# Substitutions in a minibinder against a Berkelbacteria four helix bundle protein

The target was a four helix bundle protein from Candidatus Berkelbacteria.

Target sequence: MDIIHFAKLLNFDTINQILLRQLIGSATSVSANIVEAFGSGTKKGFLNFFSIAHKSAKETLYWLYIFRETKIVSQKKLEKLIEQCSELNKMIVASILTIKGKR

Starting binder sequence: SDEEIEELVEELIEELEEVVEELEESGNEEPAAIVLRLIGFVKELIDAVLGGDDDDDDEESEKKKKLKKKADKKLDKLKKKAEKYKKKLQ

This is the structural model for those sequences.
């Protein structure tokens, strides 16, 4: 209870806005780097941009974990987001390894 | 601000539209599954960002609901495009 009241005094909407900007921004970076990978036309370029997309997807997962600790968003929706972001991360890694010829 | 968040959501959707366009132009089917997963994640993210649980009559809430409805429509269209494209290559 006291923590919730304190968060309201710290302008909870401002904290929410900061975290949402980071989360949306990192998700946009995943998309942008996939576009660059598709447009690169080379295996080396594809791997480079997919590696950056992977880094951005890990950052997105990080921000989702921060959201979970703040309890600002519905925990059910948040766990679903974490699950889907984790799957996206795994698929990006698998694609990188396949292109490199690794497991 | 809410307006800054709404602009970022629109930018995210625009980037996702470019992803689907590049997928279609590339002719490479391997990334289609990743694109579908990305669309699915973005759809859930936008639902969480724009979907207030109990917001009803606030003018700002109505603006969010309108954007969410528009976003959901675009994302469903993109998902169908990616699925159709994936099946066409199979």
């Amino acid at each position: 209870m006291d923590i919730i009241h304190f968060a309201k005094l710290l302008n909870f909407d401002t904290i929410n806005q900061i975290l949402l900007r980071q989360l949306i921004g990192s998700a946009t970076s995943v998309s942008a780097n996939i576009v660059e990978a598709f447009g690169s036309g080379t295996k080396k370029g594809f791997l480079n941009f997919f590696s950056i997309a992977h880094k951005s997807a890990k950052e997105t997962l990080y921000w989702l974990y921060i959201f979970r600790e703040t309890k600002i968003v519905s925990q059910k929706k948040l766990e679903k987001l974490i699950e889907q972001c984790s799957e996206l991360n795994k698929m990006i890694v698998a694609s990188i390894l396949t292109i490199k010829g690794k497991r | 601000s809410d307006e800054e968040i709404e602009e970022l959501v629109e930018e995210l959707i625009e980037e996702l539209e470019e992803v689907v366009e590049e997928l279609e132009e590339s002719g490479n089917e391997e990334p289609a599954a990743i694109v579908l997963r990305l669309i699915g994640f973005v759809k859930e993210l936008i639902d969480a960002v724009l979907g207030g649980d109990d917001d009803d009559d606030d003018e700002e809430s109505e603006k969010k609901k309108k954007l969410k409805k528009k976003a959901d429509k675009k994302l469903d269209k993109l998902k169908k495009k990616a699925e159709k494209y994936k099946k066409k290559l199979q």

All structures described here were predicted, and every verdict on binding was computed from their interfaces rather than measured.

## p.Phe41Tyr and p.Glu44Asp

In the binder's second helix, Phe41 lay among target Thr60, Leu64, Leu81, Gln84 and Cys85, while Glu44 touched target Gln84 and formed a salt bridge with Lys80. Changing them to tyrosine and aspartate was predicted to destabilize the complex, so the starting binder remained the current lead. Asp44 kept the salt bridge and hydrogen-bonded to target Gln84, but Tyr41 lost target Leu64. A hydroxyl may suit this largely nonpolar pocket poorly, although neither substitution was tested alone.

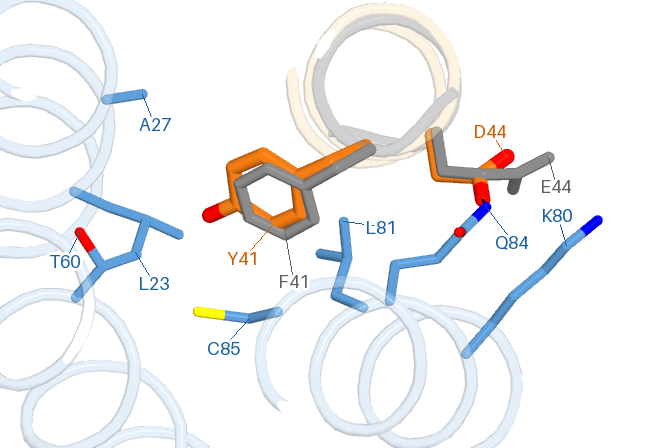
p.Phe41Tyr and p.Glu44Asp near target Thr60, Lys80, Leu81 and Gln84, with old side chains gray, new ones orange and target residues blue. In every panel, a dashed line is a polar contact in that particular model; the discussion ignores those that don't recur across predictions.

## p.Leu38Ile

Binder Leu38, which met target Ser31 and Leu88 from the second helix, became isoleucine. The prediction was a strongly destabilized complex. The binder shifted, and Ile38 lay against target Ala27, Val30 and Ser31, away from Leu88. Branching closer to the backbone probably spoiled the fit despite the unchanged size.

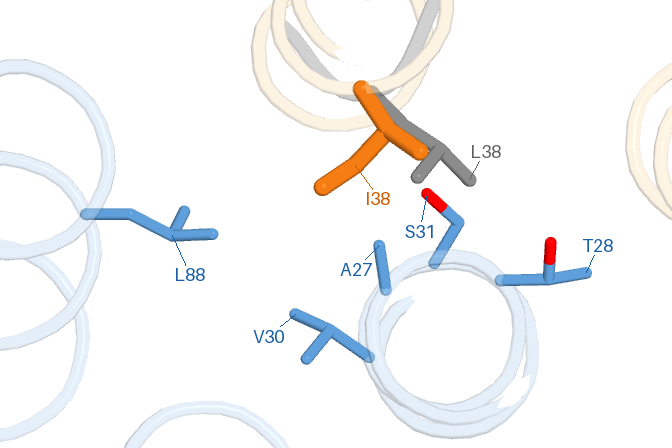
p.Leu38Ile with target Ala27, Val30, Ser31 and Leu88, the old binder overlaid on the new pose.

## p.Ile5Gln

Glutamine replaced Ile5, early in the binder's first helix, where it covered target Leu20, Arg21 and Ile24. This was predicted to destabilize the complex. Gln5 only grazed Leu20, and binder Asp2 lost its hydrogen bond to target Gln17. A polar amide was probably a poor partner for this mostly aliphatic patch.

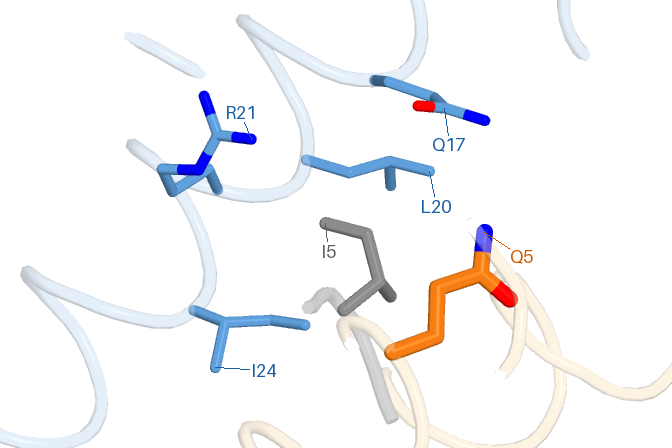
p.Ile5Gln beside target Gln17, Leu20, Arg21 and Ile24.

## p.Leu12Met and p.Leu16Tyr

Along the binder's first helix, Leu12 rested on target Ile24, Ala27 and Thr28, and Leu16 brushed target Ser31. With methionine and tyrosine in their places, predicted stability fell sharply. Met12 retained only Ile24, while Tyr16 pressed on Ser31 and hydrogen-bonded to the Ala27 backbone. Either thinner packing at position 12 or crowding by the new ring could have been responsible.

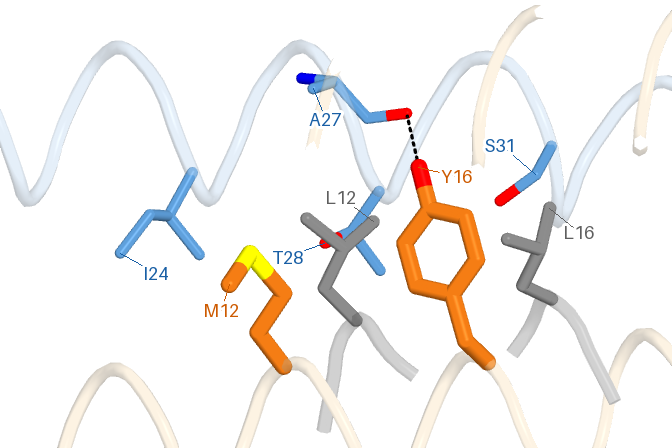
p.Leu12Met and p.Leu16Tyr facing target Ile24, Ala27, Thr28 and Ser31.

## p.Glu22Gln and p.Ile34Phe

This design put glutamine at binder Glu22, a first-helix neighbor of target Phe38, and phenylalanine at binder Ile34, which touched target Phe50, Met91 and Ile92 from the second helix. The pair was predicted to destabilize the complex greatly. Gln22 left Phe38, whereas Phe34 kept the old partners and added target Ile34, Phe38 and Leu88. The ring may have been too bulky despite its wider contacts, but its effect could not be separated from that of Gln22.

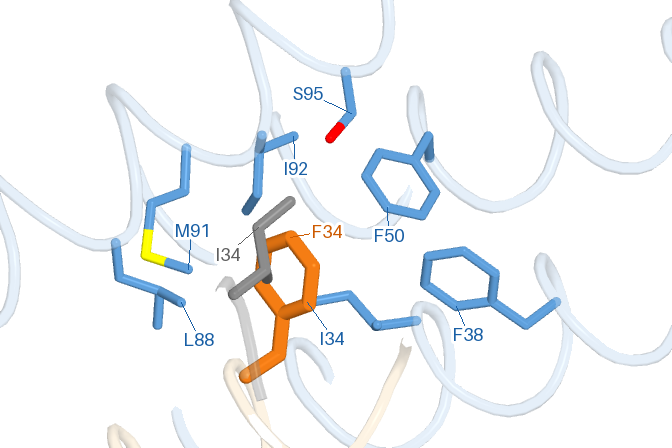
p.Ile34Phe among target Ile34, Phe38, Phe50, Leu88, Met91 and Ile92.

## p.Leu12Tyr and p.Asp53Asn

Tyrosine replaced binder Leu12 over target Ile24, Ala27 and Thr28, and asparagine replaced Asp53, a binder loop residue in faint contact with target Lys77. Severe destabilization was predicted. The binder could not be placed reliably, leaving no new contacts to interpret. An oversized ring at position 12 seemed the likelier cause, given how little Asp53 had touched.

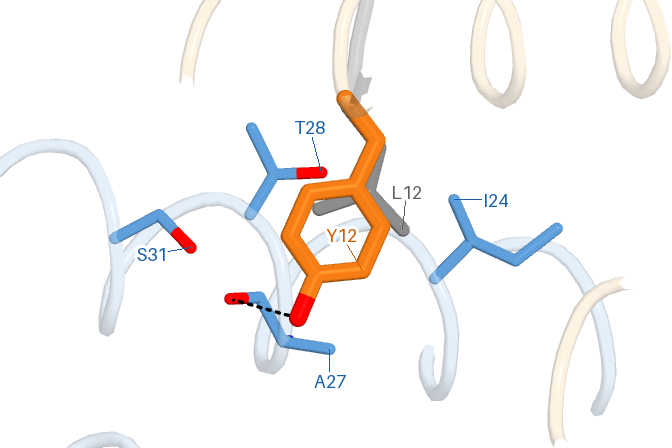
p.Leu12Tyr with target Ile24, Ala27, Thr28 and Ser31.

## p.Leu12Arg and p.Glu15Ala

Binder Leu12, on that same patch, became arginine, while Glu15, a turn along and against target Thr28, Ser31 and Ala32, became alanine. Together they were predicted to destabilize the complex heavily. Again no dependable binding arrangement emerged. Burying a charge where leucine had sat would plausibly be costly, though trimming Glu15 may have contributed.

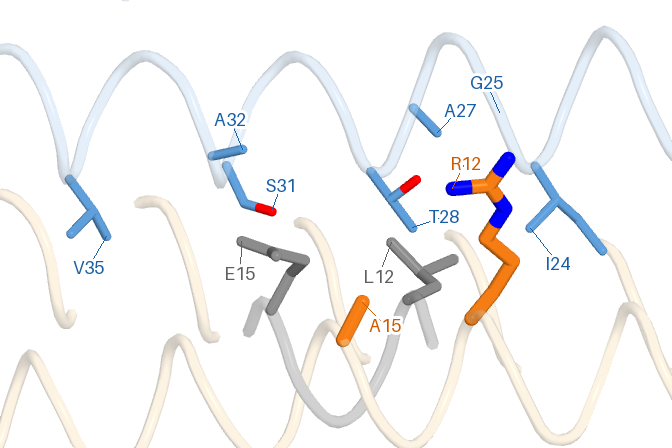
p.Leu12Arg and p.Glu15Ala with target Ile24, Ala27, Thr28, Ser31 and Ala32.

## p.Ile5Ala and p.Ala33Asn

Alanine took the place of binder Ile5 on target Leu20, Arg21 and Ile24, and asparagine that of binder Ala33, which skimmed target Met91 from the second helix. The complex was predicted to be less stable. Asn33 stayed just as peripheral, while Ala5 kept only a trace of contact with Leu20. Lost nonpolar packing probably outweighed a new salt bridge between binder Asp47 and target Lys77.

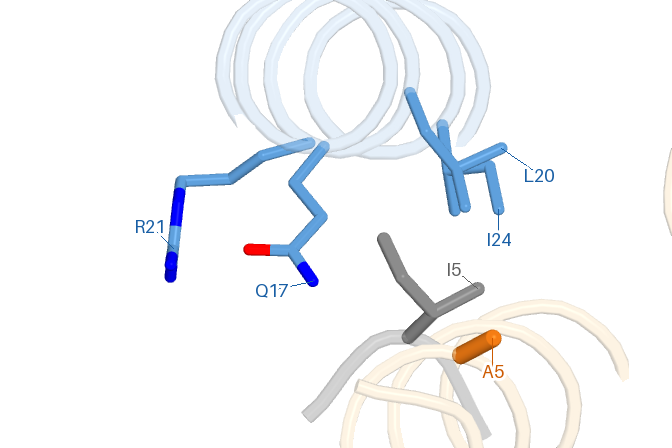
p.Ile5Ala near target Gln17, Leu20, Arg21 and Ile24.

## p.Ile5Arg

Binder Ile5, the partner of target Leu20, Arg21 and Ile24, was next changed to arginine. This substitution was predicted to destabilize the complex markedly. Arg5 abandoned the patch and formed a salt bridge with target Asp13. An ion pair, presumably exposed to water, seemed unable to replace hydrophobic packing.

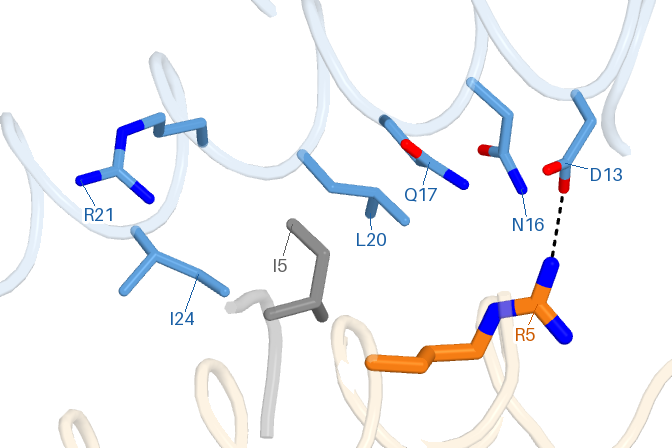
p.Ile5Arg with target Asp13, Leu20, Arg21 and Ile24.

## p.Glu15His and p.Glu44Asn

Histidine replaced binder Glu15 against target Thr28, Ser31 and Ala32, and asparagine replaced binder Glu44 beside target Lys80 and Gln84. Predicted stability was essentially unchanged, and neither substitution was kept. His15 still met Thr28 and Ala32, while Asn44 gave up the Lys80 salt bridge and hydrogen-bonded to Gln84. New interactions, including a salt bridge from binder Arg37 to target Glu87, may have compensated. Binder Asp2 lost its bond to target Gln17 here too, suggesting that this bond was dispensable.

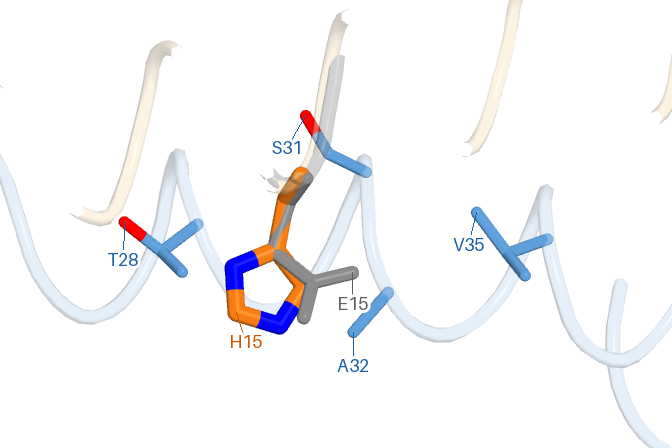
p.Glu15His beside target Thr28, Ser31, Ala32 and Val35.

## p.Val35Ser

Val35, in the binder's second helix, leaned on target Phe38 and was changed to serine. The design was predicted to leave the complex about as stable as before and was not adopted. Ser35 hardly reached Phe38, but binder Leu45 gained target Leu81 and binder Asp47 paired with target Lys77. Either the valine contributed little or these gains offset its loss.

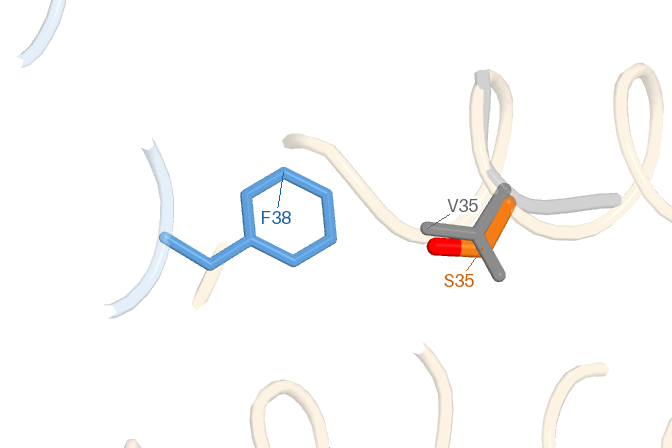
p.Val35Ser next to target Phe38.

## p.Ile5Val

Valine shortened binder Ile5 by one carbon where it met target Leu20, Arg21 and Ile24. A destabilized complex was predicted. Val5 made only glancing contact with Leu20 and Ile24. Taken with glutamine, alanine and arginine, this suggested that the position needed both nonpolar character and isoleucine's reach.

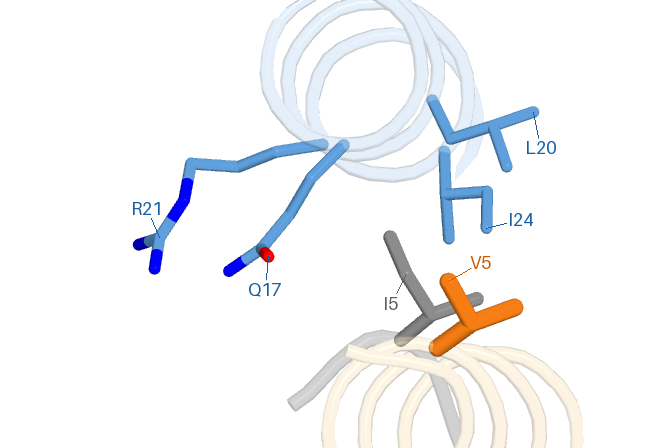
p.Ile5Val facing target Gln17, Leu20, Arg21 and Ile24.

## p.Glu18Pro and p.Arg37Tyr

Binder Glu18, lightly touching target Val35 from the first helix, became proline. Binder Arg37, lying along target Glu87, Leu88 and Met91 from the second, became tyrosine. The combination was predicted to destabilize the complex severely. Pro18 had no consistent target contact, and Tyr37 exchanged Leu88 for target Gln84. Proline lacks the backbone hydrogen that helical bonding uses and may have distorted the helix, though the tyrosine could also have mattered.

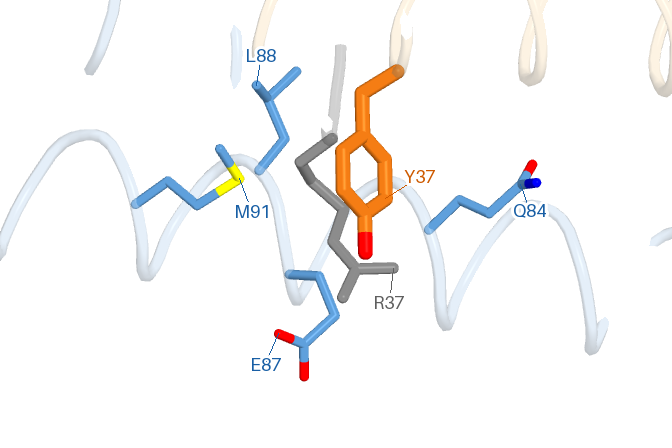
p.Arg37Tyr with target Gln84, Glu87, Leu88 and Met91.

## p.Leu8Gln and p.Asn28Ser

Glutamine replaced Leu8, which contacted target Arg21 and Ile24 from the binder's first helix, and serine replaced Asn28, a binder loop residue without a steady target partner. This design was predicted to stabilize the complex and became the current lead, carrying both substitutions forward. Gln8 preserved the old packing and added a hydrogen bond to the Arg21 backbone, while binder Asp47 paired with target Lys77. Unlike Gln5, this amide found a polar partner, which may explain the gain, although an effect of Ser28 on the loop remained possible.

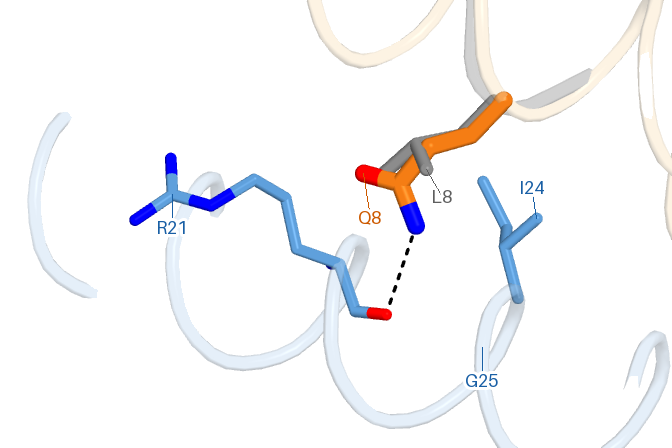
p.Leu8Gln beside target Arg21, Ile24 and Gly25.

## p.Glu30Asp

In the current lead, Glu30 sat near the start of the second helix, just within reach of target Lys102. Shortening it to aspartate was predicted to destabilize the complex substantially. Asp30 made no lasting target contact, and binder Leu23 came away from target Phe38. These small changes did not readily explain so large an effect.

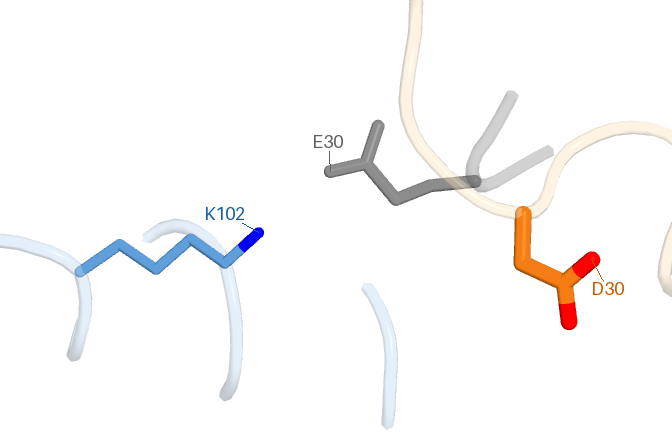
p.Glu30Asp with target Lys102.

## p.Leu16Lys and p.Arg37Met

Lysine was introduced at binder Leu16, marginally in contact with target Ser31, and methionine at binder Arg37, alongside target Glu87, Leu88 and Met91. The complex was predicted to be far less stable than with the current lead. No trustworthy placement of the binder was obtained. Lys16 might have disturbed packing between the binder's own helices, or Met37 removed a useful charge near Glu87, but neither idea was tested separately.

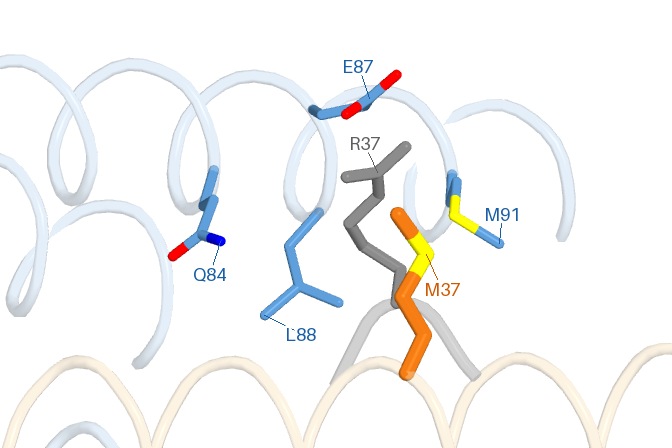
p.Arg37Met with target Gln84, Glu87, Leu88 and Met91.

## p.Phe41Val

Binder Phe41 was reduced to valine in the pocket formed by target Thr60, Leu64, Leu81, Gln84 and Cys85. This alone was predicted to destabilize the complex greatly. Val41 reached only target Gln84 and Leu88, probably leaving the pocket unfilled. Together with the earlier tyrosine design, it pointed to a preference for a large, wholly nonpolar ring.

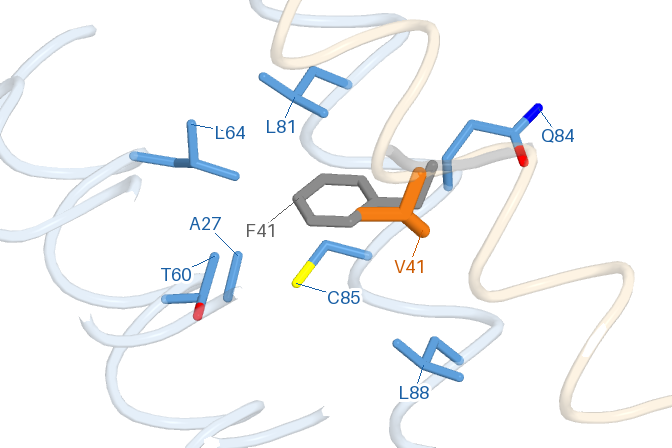
p.Phe41Val among target Thr60, Leu64, Leu81, Gln84, Cys85 and Leu88.

## p.Glu15Phe

Phenylalanine replaced binder Glu15, which touched target Thr28 and Ala32 in the current lead. Predicted stability declined. Phe15 kept both partners, but binder Leu12, Leu23 and Ile34 lost target Ala27, Phe38 and Ile92, respectively. The ring may have nudged the helices out of place in a way that the smaller, more polar histidine, tolerated in an earlier pair, had not.

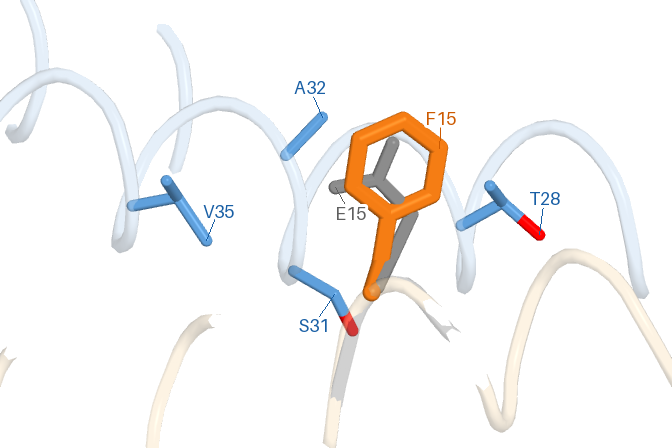
p.Glu15Phe near target Thr28, Ser31, Ala32 and Val35.

## p.Glu22Arg

Arginine reversed the charge of binder Glu22, which lay against target Phe38 late in the first helix. The substitution was predicted to stabilize the complex and was taken into the current lead. Arg22 spanned target Val35 and Phe38, binder Ser26 also reached Phe38, and binder Leu45 gained target Leu81. No salt bridge to Arg22 appeared, so the benefit probably came from a longer side chain covering more of this nonpolar, aromatic surface.

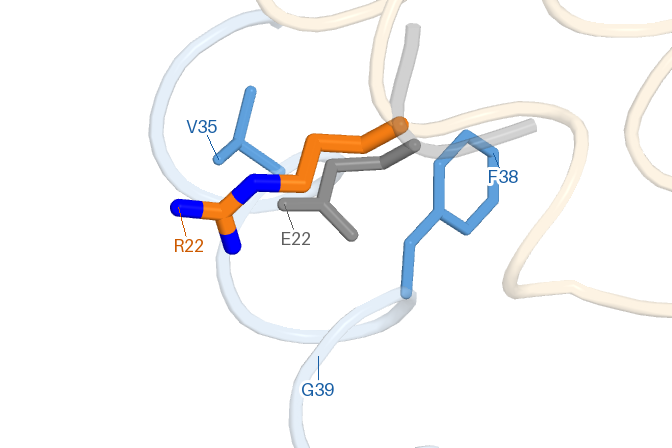
p.Glu22Arg beside target Val35, Phe38 and Gly39.

## The design with p.Leu8Gln, p.Glu22Arg and p.Asn28Ser

The best design overall combined these three substitutions. It was predicted to form a more stable complex than the starting binder, with a confidently modelled interface.

Final binder sequence: SDEEIEEQVEELIEELEEVVERLEESGSEEPAAIVLRLIGFVKELIDAVLGGDDDDDDEESEKKKKLKKKADKKLDKLKKKAEKYKKKLQ

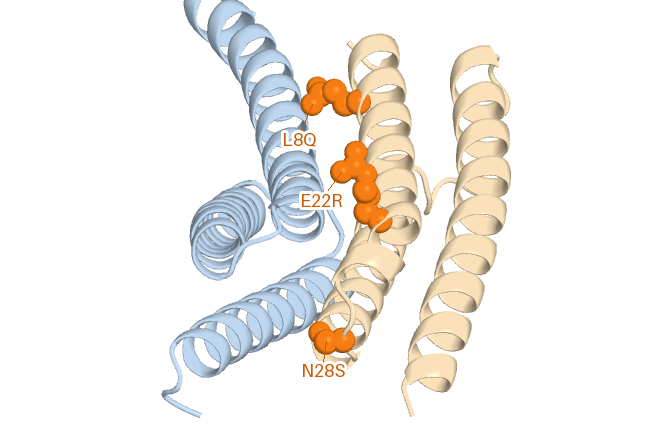
The whole final complex, with the target pale blue, the binder pale orange and side chains that differ from the start as orange spheres.

The predictions favored closely fitted nonpolar side chains on both binder helices. The clearest cases were isoleucine at position 5 on target Leu20, Arg21 and Ile24, leucine at 38 between target Ser31 and Leu88, and phenylalanine at 41 in the pocket around target Leu64 and Leu81. Paired substitutions also supported keeping binder Leu12 and, less firmly, Leu16, Ile34 and Arg37.

Around these anchors, the predictions favored polar side chains long enough to pack as well: arginine at binder position 22 over target Val35 and Phe38, and glutamine at 8, tested only with Ser28, bonding to the backbone of target Arg21. Binder position 30 preferred glutamate to aspartate for unclear reasons. Serine at 35 was tolerated, as was histidine at 15 together with asparagine at 44.

The predictions argued against shrinking or rebranching the anchors, trading their packing for a charge, and placing phenylalanine at binder position 15. Designs with aromatic rings at 12, 16 or 34, or a proline within the first helix, also fared poorly, though each carried a second substitution. An added contact or salt bridge was not in itself a sign of greater predicted stability.